# Reshaping a minibinder for a thioesterase family protein

The target is a thioesterase family protein, or possibly one domain of it. The binding site spans several β-strands and an adjoining glycine-rich loop.

Target sequence: MSAVPEVSMLQGLFSGFAAHLGLNLREYQQAQTVIAVTVQPHHLNQAGNLHGGVIASLADTAMGMSGTWHADPAQWRLALTLSLNINYMAAIPPATEVRAVARLRGGGAKIFMASCDLLDAQDRLLASAEGVFKRGRLRAAATEVVACP

Starting minibinder, 93 residues: SSKSANVSPAVQRRVEFAYRIKDNGLEGIDEDEINVIMMVVARYEYATGDPKFKELGDRYDEQDDDDEAIEYFSGEDGEEFMDDLEELLEEYQ

Computed backbone of the complex, before any changes:
């Protein structure tokens, strides 16, 4: 029996910055992670559109997870970002739902590369990204470290 | 020979940094420097599809943790790794 819970039960994987931004996990599976956010007033840049830093954070989070899935959730890992490239292609107004679709693209046991497309509800491409990541500590073990000041 | 590699200027600057790591000598190499080297390997593997980059990644993957990787890179094996990487990158200059 696969022990992987339904994605709706995995929102607790997001703490700290990801939780603060209101990121929602939509898919977490082998070689693919999908994370969404609905654009809120506190996400906006001074021009009134989704801040480029939030776009980067969404892509980074989705890509960093795309290489850490395992059929045994006890083996899920955190990832360290080594390189992140973002291409911004469209201004994103308030209330837009943005989906970051990240896919594992290559690598080995420790280092992996991923790509990410950021899409609106009509599957229009809003931004694209790619990055290199290093698998780190087991996620379960890292939870105790975060709890210690 | 001259092969095409579609890597950004930011990746090319990290190649220059990796060469400086090698030129300064590998004794005393740290985890952050190894991560730069391996980021270069990963980027070129993706951009080119050349299995020689994957083979370099496999050598790194044989090291169980960061301490083993540091020991690996700081000795004769690390010198060989960096020589092979430099030769391979020169094919794509």
């Amino acid at each position: 029996m696969s022990a992987v819970p339904e994605v709706s039960m995995l929102q607790g994987l997001f703490s700290g910055f990801a939780a603060h931004l209101g990121l929602n996990l939509r898919e977490y599976q082998q070689a693919q992670t999908v994370i969404a956010v609905t654009v809120q007033p506190h996400h906006l840049n001074q021009a009134g559109n989704l801040h480029g830093g939030v776009i980067a954070s969404l892509a980074d989070t989705a890509m960093g997870m795309s290489g850490t899935w395992h059929a045994d959730p006890a083996q899920w890992r955190l990832a360290l970002t080594l390189s992140l490239n973002i291409n911004y292609m469209a201004a994103i107004p308030p209330a837009t739902e943005v989906r970051a679709v990240a896919r594992l693209r290559g690598g080995g046991a420790k280092i992996f590369m991923a790509s990410c497309d950021l899409l609106d509800a009509q599957d229009r491409l809003l931004a694209s990204a790619e990055g290199v990541f290093k698998r780190g500590r087991l996620r379960a073990a890292a939870t105790e470290v975060v709890a210690c000041p | 020979s001259s092969k095409s590699a579609n890597v950004s200027p930011a990746v090319q600057r990290r190649v220059e940094f990796a060469y400086r790591i090698k030129d300064n000598g590998l004794e005393g190499i740290d985890e952050d420097e190894i991560n730069v080297i391996m980021m270069v390997v990963a980027r070129y593997e993706y951009a080119t599809g050349d299995p020689k980059f994957k083979e370099l990644g496999d050598r790194y993957d044989e090291q169980d943790d960061d301490d083993e990787a540091i020991e690996y890179f700081s000795g004769e094996d690390g010198e060989e790794f960096m020589d092979d990487l430099e030769e391979l990158l020169e094919e794509y200059q």

The binder's helix 2 lies across the strands, meeting target residues including L82, I111, M113 and V132. Helix 3 meets the target's G108–K110 loop, while binder E31 and D66 form salt bridges with target K134.

All structures and outcomes here are computed, not measured, and may be mistaken. Each round mutates the best design so far, called the parent.

## 1. N35A + M39Q

Does N35A + M39Q improve predicted recognition of the target?

Result: No, recognition worsens, and the parent stays.

On helix 2, alanine keeps N35's contact with target L82 but loses its hydrogen bond to K134. Glutamine trades M39's packing against target L82 and S83 for a hydrogen bond to S83. Binder A42 also leaves target V132. Either mutation could be responsible.

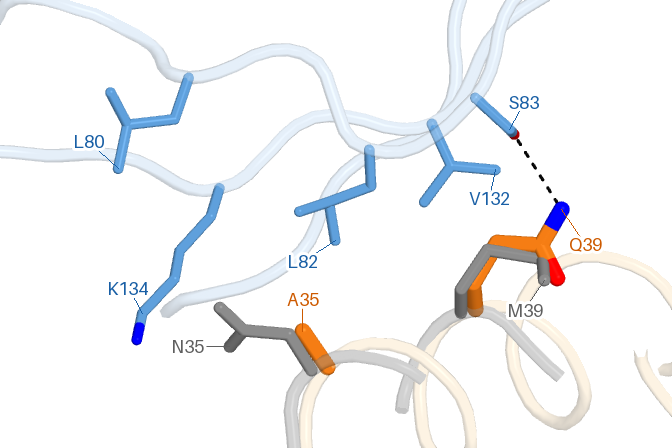
N35A and M39Q near target L82, S83, V132 and K134, with old side chains gray, new ones orange and target residues blue. The close-ups each come from a single predicted structure, whose polar contacts are dashed; the text goes by what most predictions agree on, which may be fewer bonds.

## 2. E45L + D61G

Would the binder be expected to bind better or worse after E45L + D61G?

Result: Far worse. Both are discarded.

Binder E45 has no stable target contact, whereas D61, on helix 3, hydrogen-bonds to the target loop's backbone and pairs with its K110. Losing that anchor is a plausible cause, but the variant cannot be placed reliably, and neither mutation is tested alone.

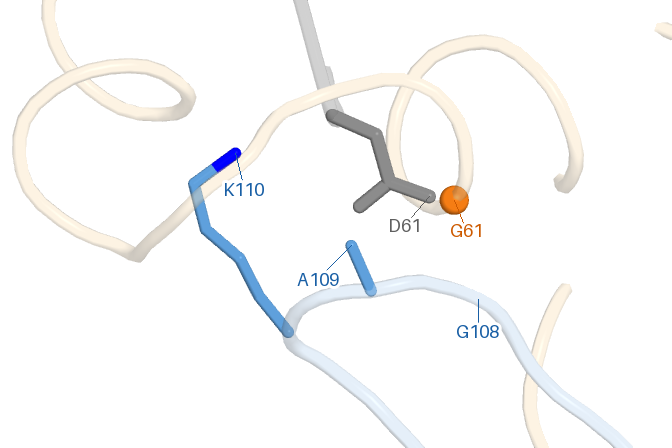
D61G overlaid on the parent's pose, beside target G108, A109 and K110.

## 3. R14E

Suppose R14E were present. Would this become a poorer binder?

Result: No, a better one by prediction. It becomes the parent.

Neither residue at this helix 1 position makes a lasting target contact, so contacts do not explain the gain. The charge reversal might suit a site bearing lysines and an arginine.

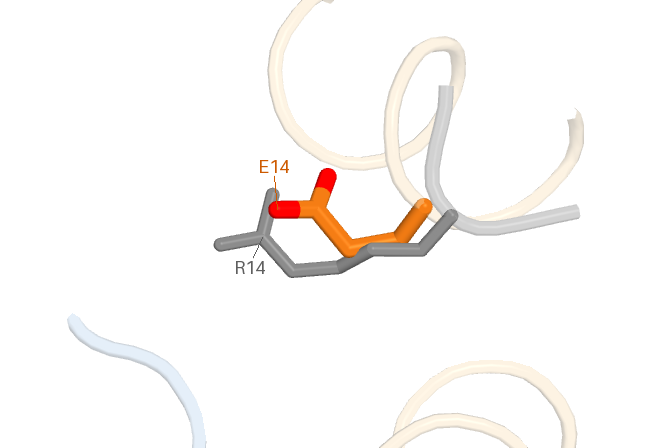
R14E, with no target residue close enough to draw.

## 4. D66E

Does the D66E variant hold the target more tightly?

Result: Seemingly not; its modelled grip stays similar, and D66 remains.

The longer acid on helix 4 still pairs with target K134. Binder D61 loses its salt bridge to target K110, suggesting that this pairing is dispensable.

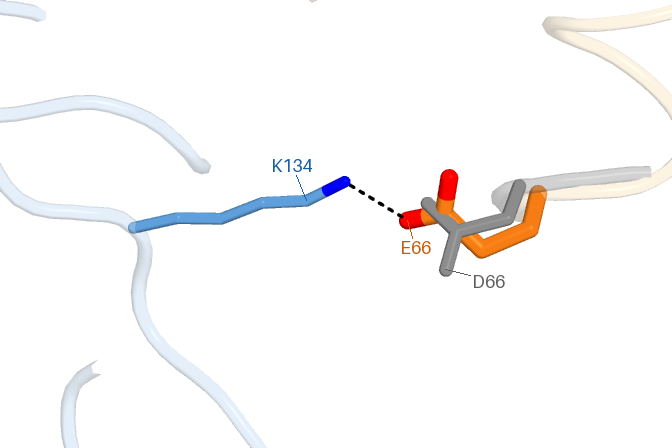
D66E beside target K134.

## 5. S8Y

Does S8Y push predicted affinity up or down?

Result: Neither direction, it seems. The parent is unchanged.

Neither serine nor tyrosine engages the target from this binder loop, so the added ring appears to have nothing to offer.

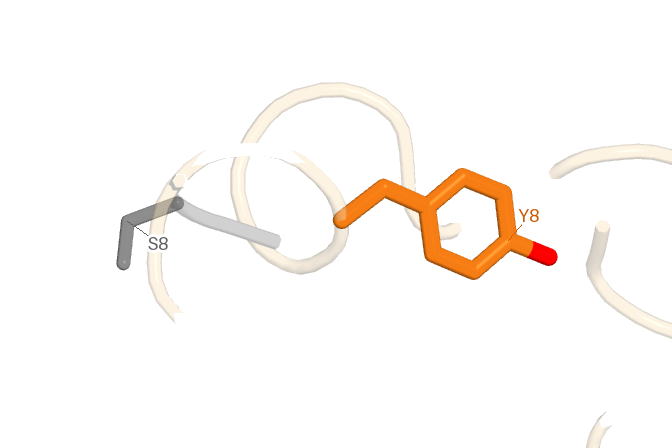
S8Y, with the parent overlaid on the new pose and no target residue nearby.

## 6. D61T + D66E

Does D61T + D66E confer improved recognition?

Result: No, predicted recognition worsens sharply. Neither is kept.

Binder T61 only grazes target A109 and K110, giving up aspartate's hydrogen bonds and salt bridge, while E66 still pairs with target K134. Because D66E alone is neutral in this same parent, D61T is the likely cause.

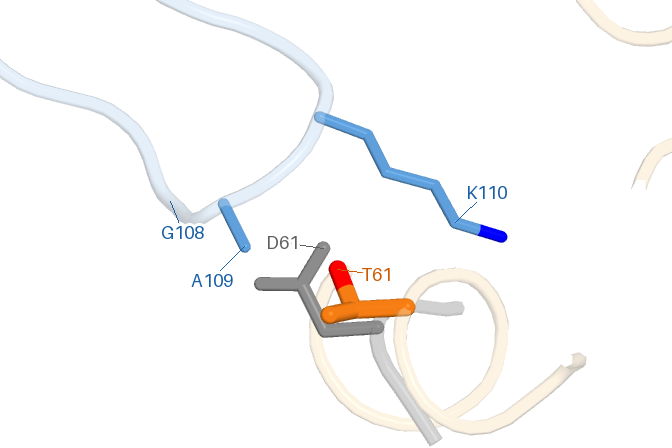
D61T beside target G108, A109 and K110.

## 7. Y60W

Would binding be better or worse after Y60W?

Result: Worse, according to the prediction. Y60 stays.

On helix 3, tryptophan still rests against target K110 and I111 and also packs against K134. It loses tyrosine's hydrogen bonds to both lysines, and the larger ring apparently cannot compensate.

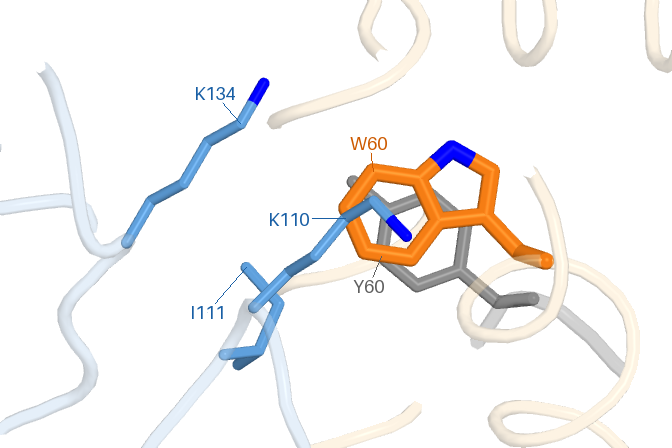
Y60W among target K110, I111 and K134.

## 8. Y46R + D61N

Suppose the binder carried Y46R + D61N. Would it be a poorer binder?

Result: Yes, it is predicted to be poorer, so the parent stands.

On helix 2, R46 gains a salt bridge to target E130 but brings positive charge close to target R105. Binder N61 hydrogen-bonds with target K110, yet loses the salt bridge and the bond to A109's backbone. Repulsion, a weaker loop anchor or both may be to blame.

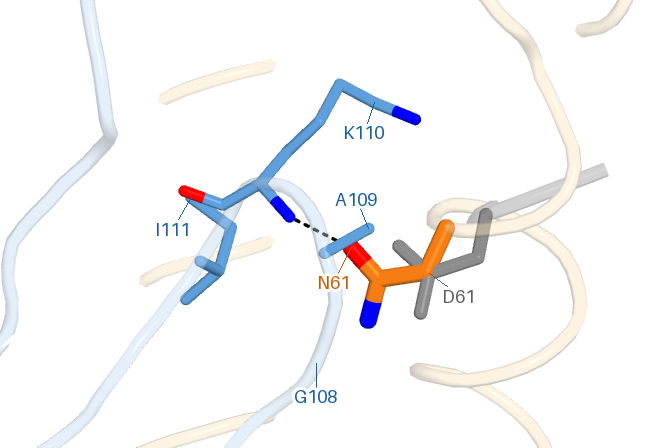
D61N beside target G108, A109, K110 and I111.

## 9. A42V + Y46V

Does the A42V + Y46V variant hold on more tightly?

Result: Seemingly yes, in the prediction. Both carry forward.

Binder position 42 shifts from target V132 to G107, I111 and M113. Binder V46 keeps target R105 and M113 and adds G106. Compact hydrophobic groups may nestle well against glycines, which leave the backbone exposed, though neither valine can be credited alone. The gain comes despite binder D61 losing its bonds to target K110.

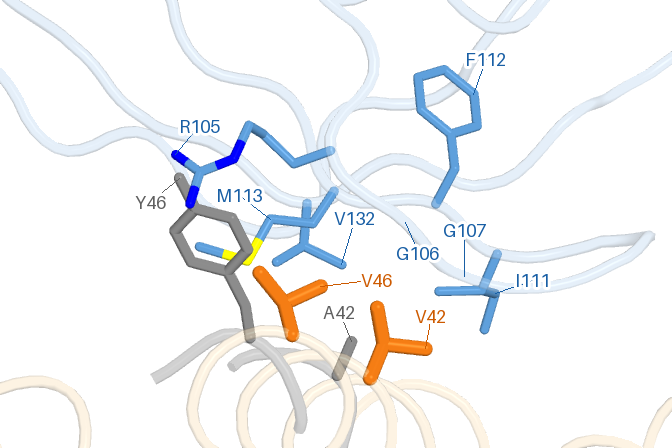
A42V and Y46V near target R105, G106, G107, I111, M113 and V132.

## 10. E14A

Which way does E14A move the computed affinity?

Result: Down. E14 is retained.

In this parent, E14 brushes target S83; alanine has no stable contact. Elsewhere, binder M39 leaves target V132, V42 swaps target G107 and I111 for V132, and D61 regains its bonds to target K110. Glutamate now outperforms both arginine and alanine, consistent with an indirect benefit from negative charge.

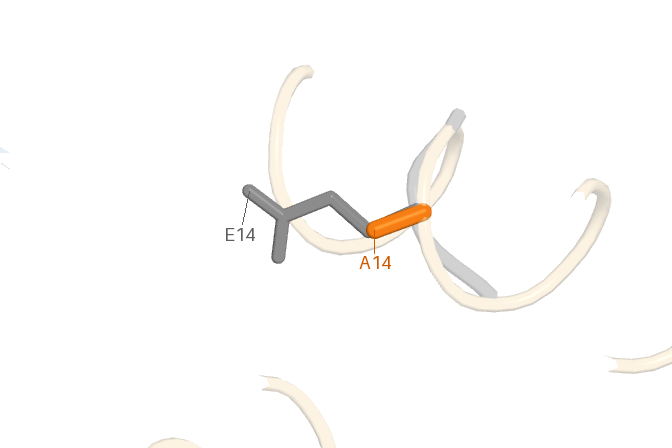
E14A, with the parent overlaid on the new pose and no target residue nearby.

## 11. M38I + G57L

Does M38I + G57L improve recognition of the target?

Result: Yes, predicted recognition improves. This is the new parent.

On helix 2, I38 preserves methionine's contact with target I111. On helix 3, L57 reaches target G107 and G108, where glycine had no lasting contact. The added packing is an appealing explanation, and leucine also favors helices, but the two mutations are not separated.

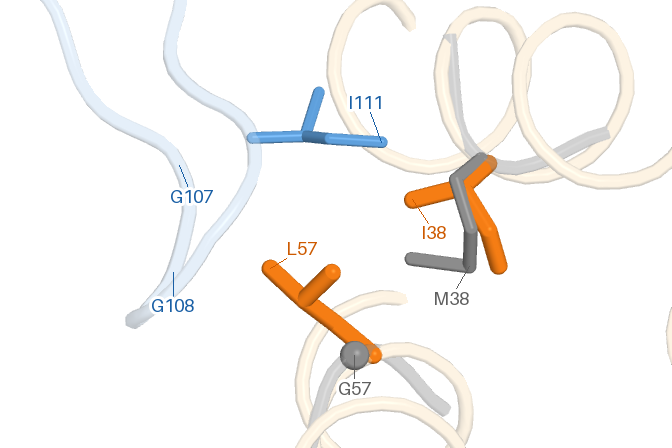
M38I and G57L near target G107, G108 and I111.

## 12. D61W

Should we expect better or worse binding after D61W?

Result: Far worse, as modelled. D61 stays.

Tryptophan spreads over target G107, G108, K110 and I111 but loses the hydrogen bond to A109's backbone. Binder L57 comes off the loop, and V42 loses target I111. The bulky ring seems to crowd out useful neighbors.

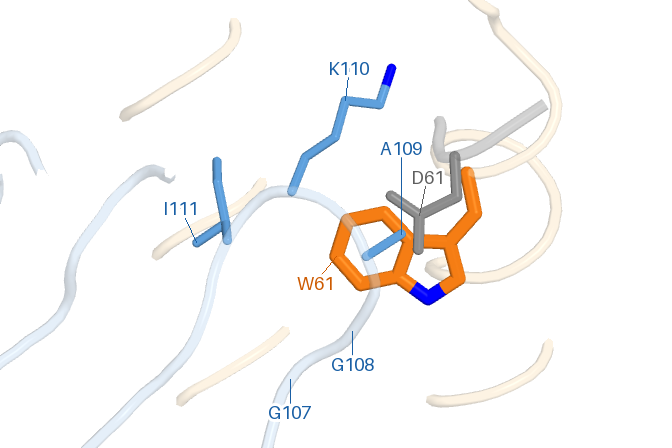
D61W against target G107 through I111.

## 13. E45P

Suppose E45P were introduced. Would the binder become a poorer one?

Result: Yes, a much poorer one by prediction. It is discarded.

Binder E45 only skims target G107, yet the variant has no dependable bound arrangement. Proline lacks the backbone hydrogen a helix needs, so it probably distorts helix 2, which carries much of the interface.

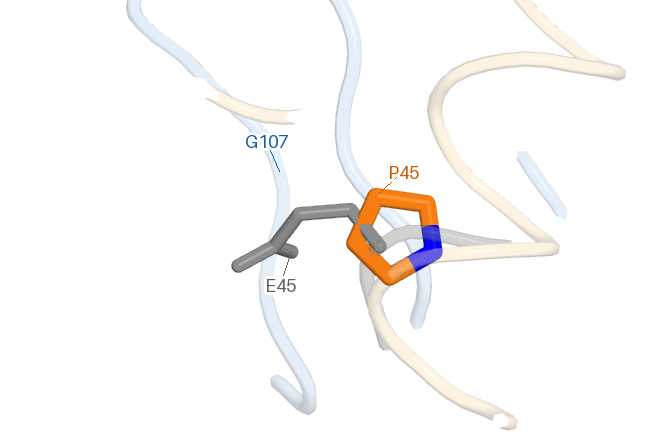
E45P overlaid on the parent's pose, near target G107.

## 14. R43L + Y60V

Does the R43L + Y60V variant grip the target more firmly?

Result: Seemingly not; its computed grip loosens. The parent stays.

On helix 2, L43 keeps target V132 but loses arginine's hydrogen bond to S83. Binder V60 hardly reaches target K110 and loses I111, while L57 leaves target G108. New contacts, from binder N35 to target I111 and binder E45 to target G107, apparently fail to offset these losses.

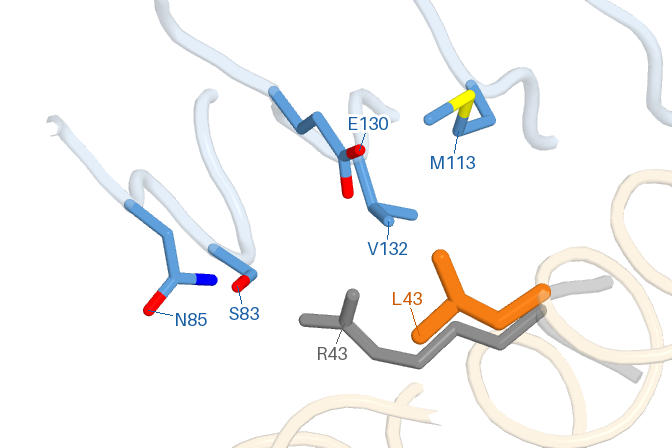
R43L near target S83, N85, M113, E130 and V132.

## 15. V42I + R43N

Does V42I + R43N send expected affinity up or down?

Result: Down. Neither carries forward.

Binder I42 keeps valine's partners, but the short N43 loses target S83 and only brushes M113 and V132. Binder V46 also loses target R105 and G106, although D61 regains its bonds to target K110. Together with round 14, this suggests that arginine's reach matters, though neither round isolates it.

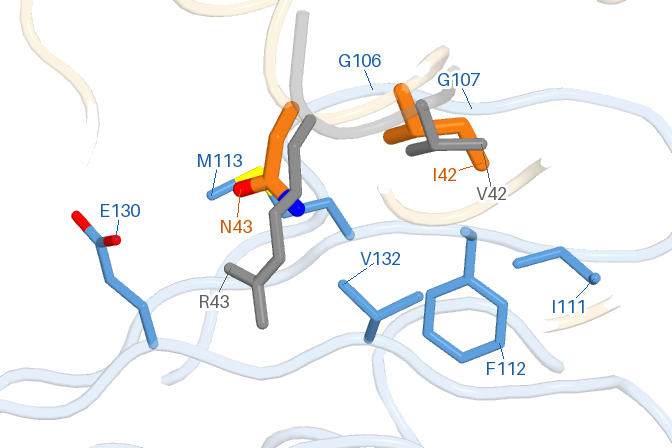
V42I and R43N near target G107, I111, M113 and V132.

## 16. D61I + D66Y

Does D61I + D66Y confer better recognition?

Result: No, predicted recognition is far worse. The parent stands.

Isoleucine cannot reproduce D61's side-chain hydrogen bond to target A109, and tyrosine cannot form D66's salt bridge with target K134. This is chemical inference, since the variant has no reliable placement on the target.

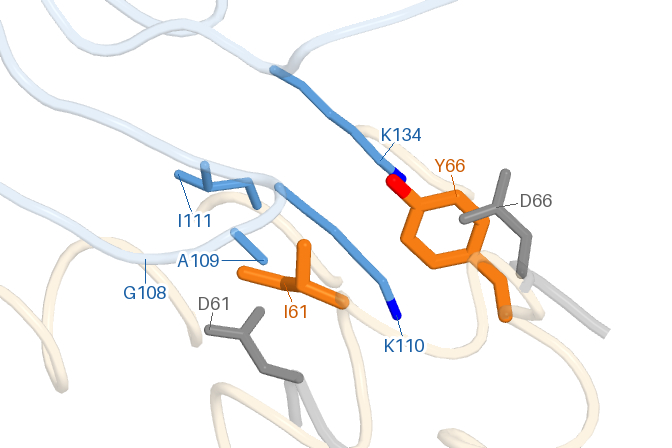
D61I and D66Y overlaid on the parent's pose, near target G108 through I111 and K134.

## What this target wants

The best design comes from round 11 and carries R14E + M38I + A42V + Y46V + G57L. It is predicted to bind far better than the start, with a confidently modelled interface.

Final sequence: SSKSANVSPAVQREVEFAYRIKDNGLEGIDEDEINVIIMVVVRYEVATGDPKFKELLDRYDEQDDDDEAIEYFSGEDGEEFMDDLEELLEEYQ

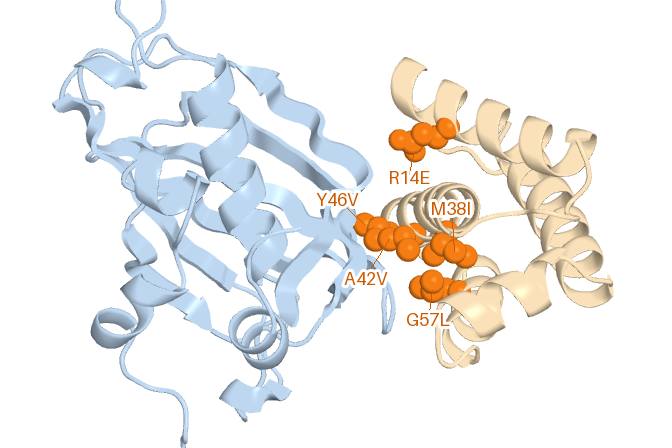
The final complex, with the target pale blue, the binder pale orange and mutated side chains as orange spheres.

The predictions favor an unbroken helix 2 with a hydrophobic face: I38 against target I111, M39 against target L82 and V132, and compact valines at 42 and 46 by the target's glycines. Binder L57 extends that packing along the loop. These preferences come from paired mutations, so individual contributions remain uncertain.

Around that face, they favor specific polar groups. Aspartate at binder position 61 stands out: every variant replacing it fares worse, and its fit against the target loop and bond to A109's backbone seem more important than its salt bridge. Keep binder N35 and R43 for hydrogen bonds to target K134 and S83, and Y60 against target K110 and I111. Either acid serves at 66, sharing target K134 with the binder's untested E31. Glutamate is preferred at 14 despite scant contact.

The predictions argue against proline in helix 2, tryptophan at 60 or 61, and trading these polar anchors for hydrophobic bulk.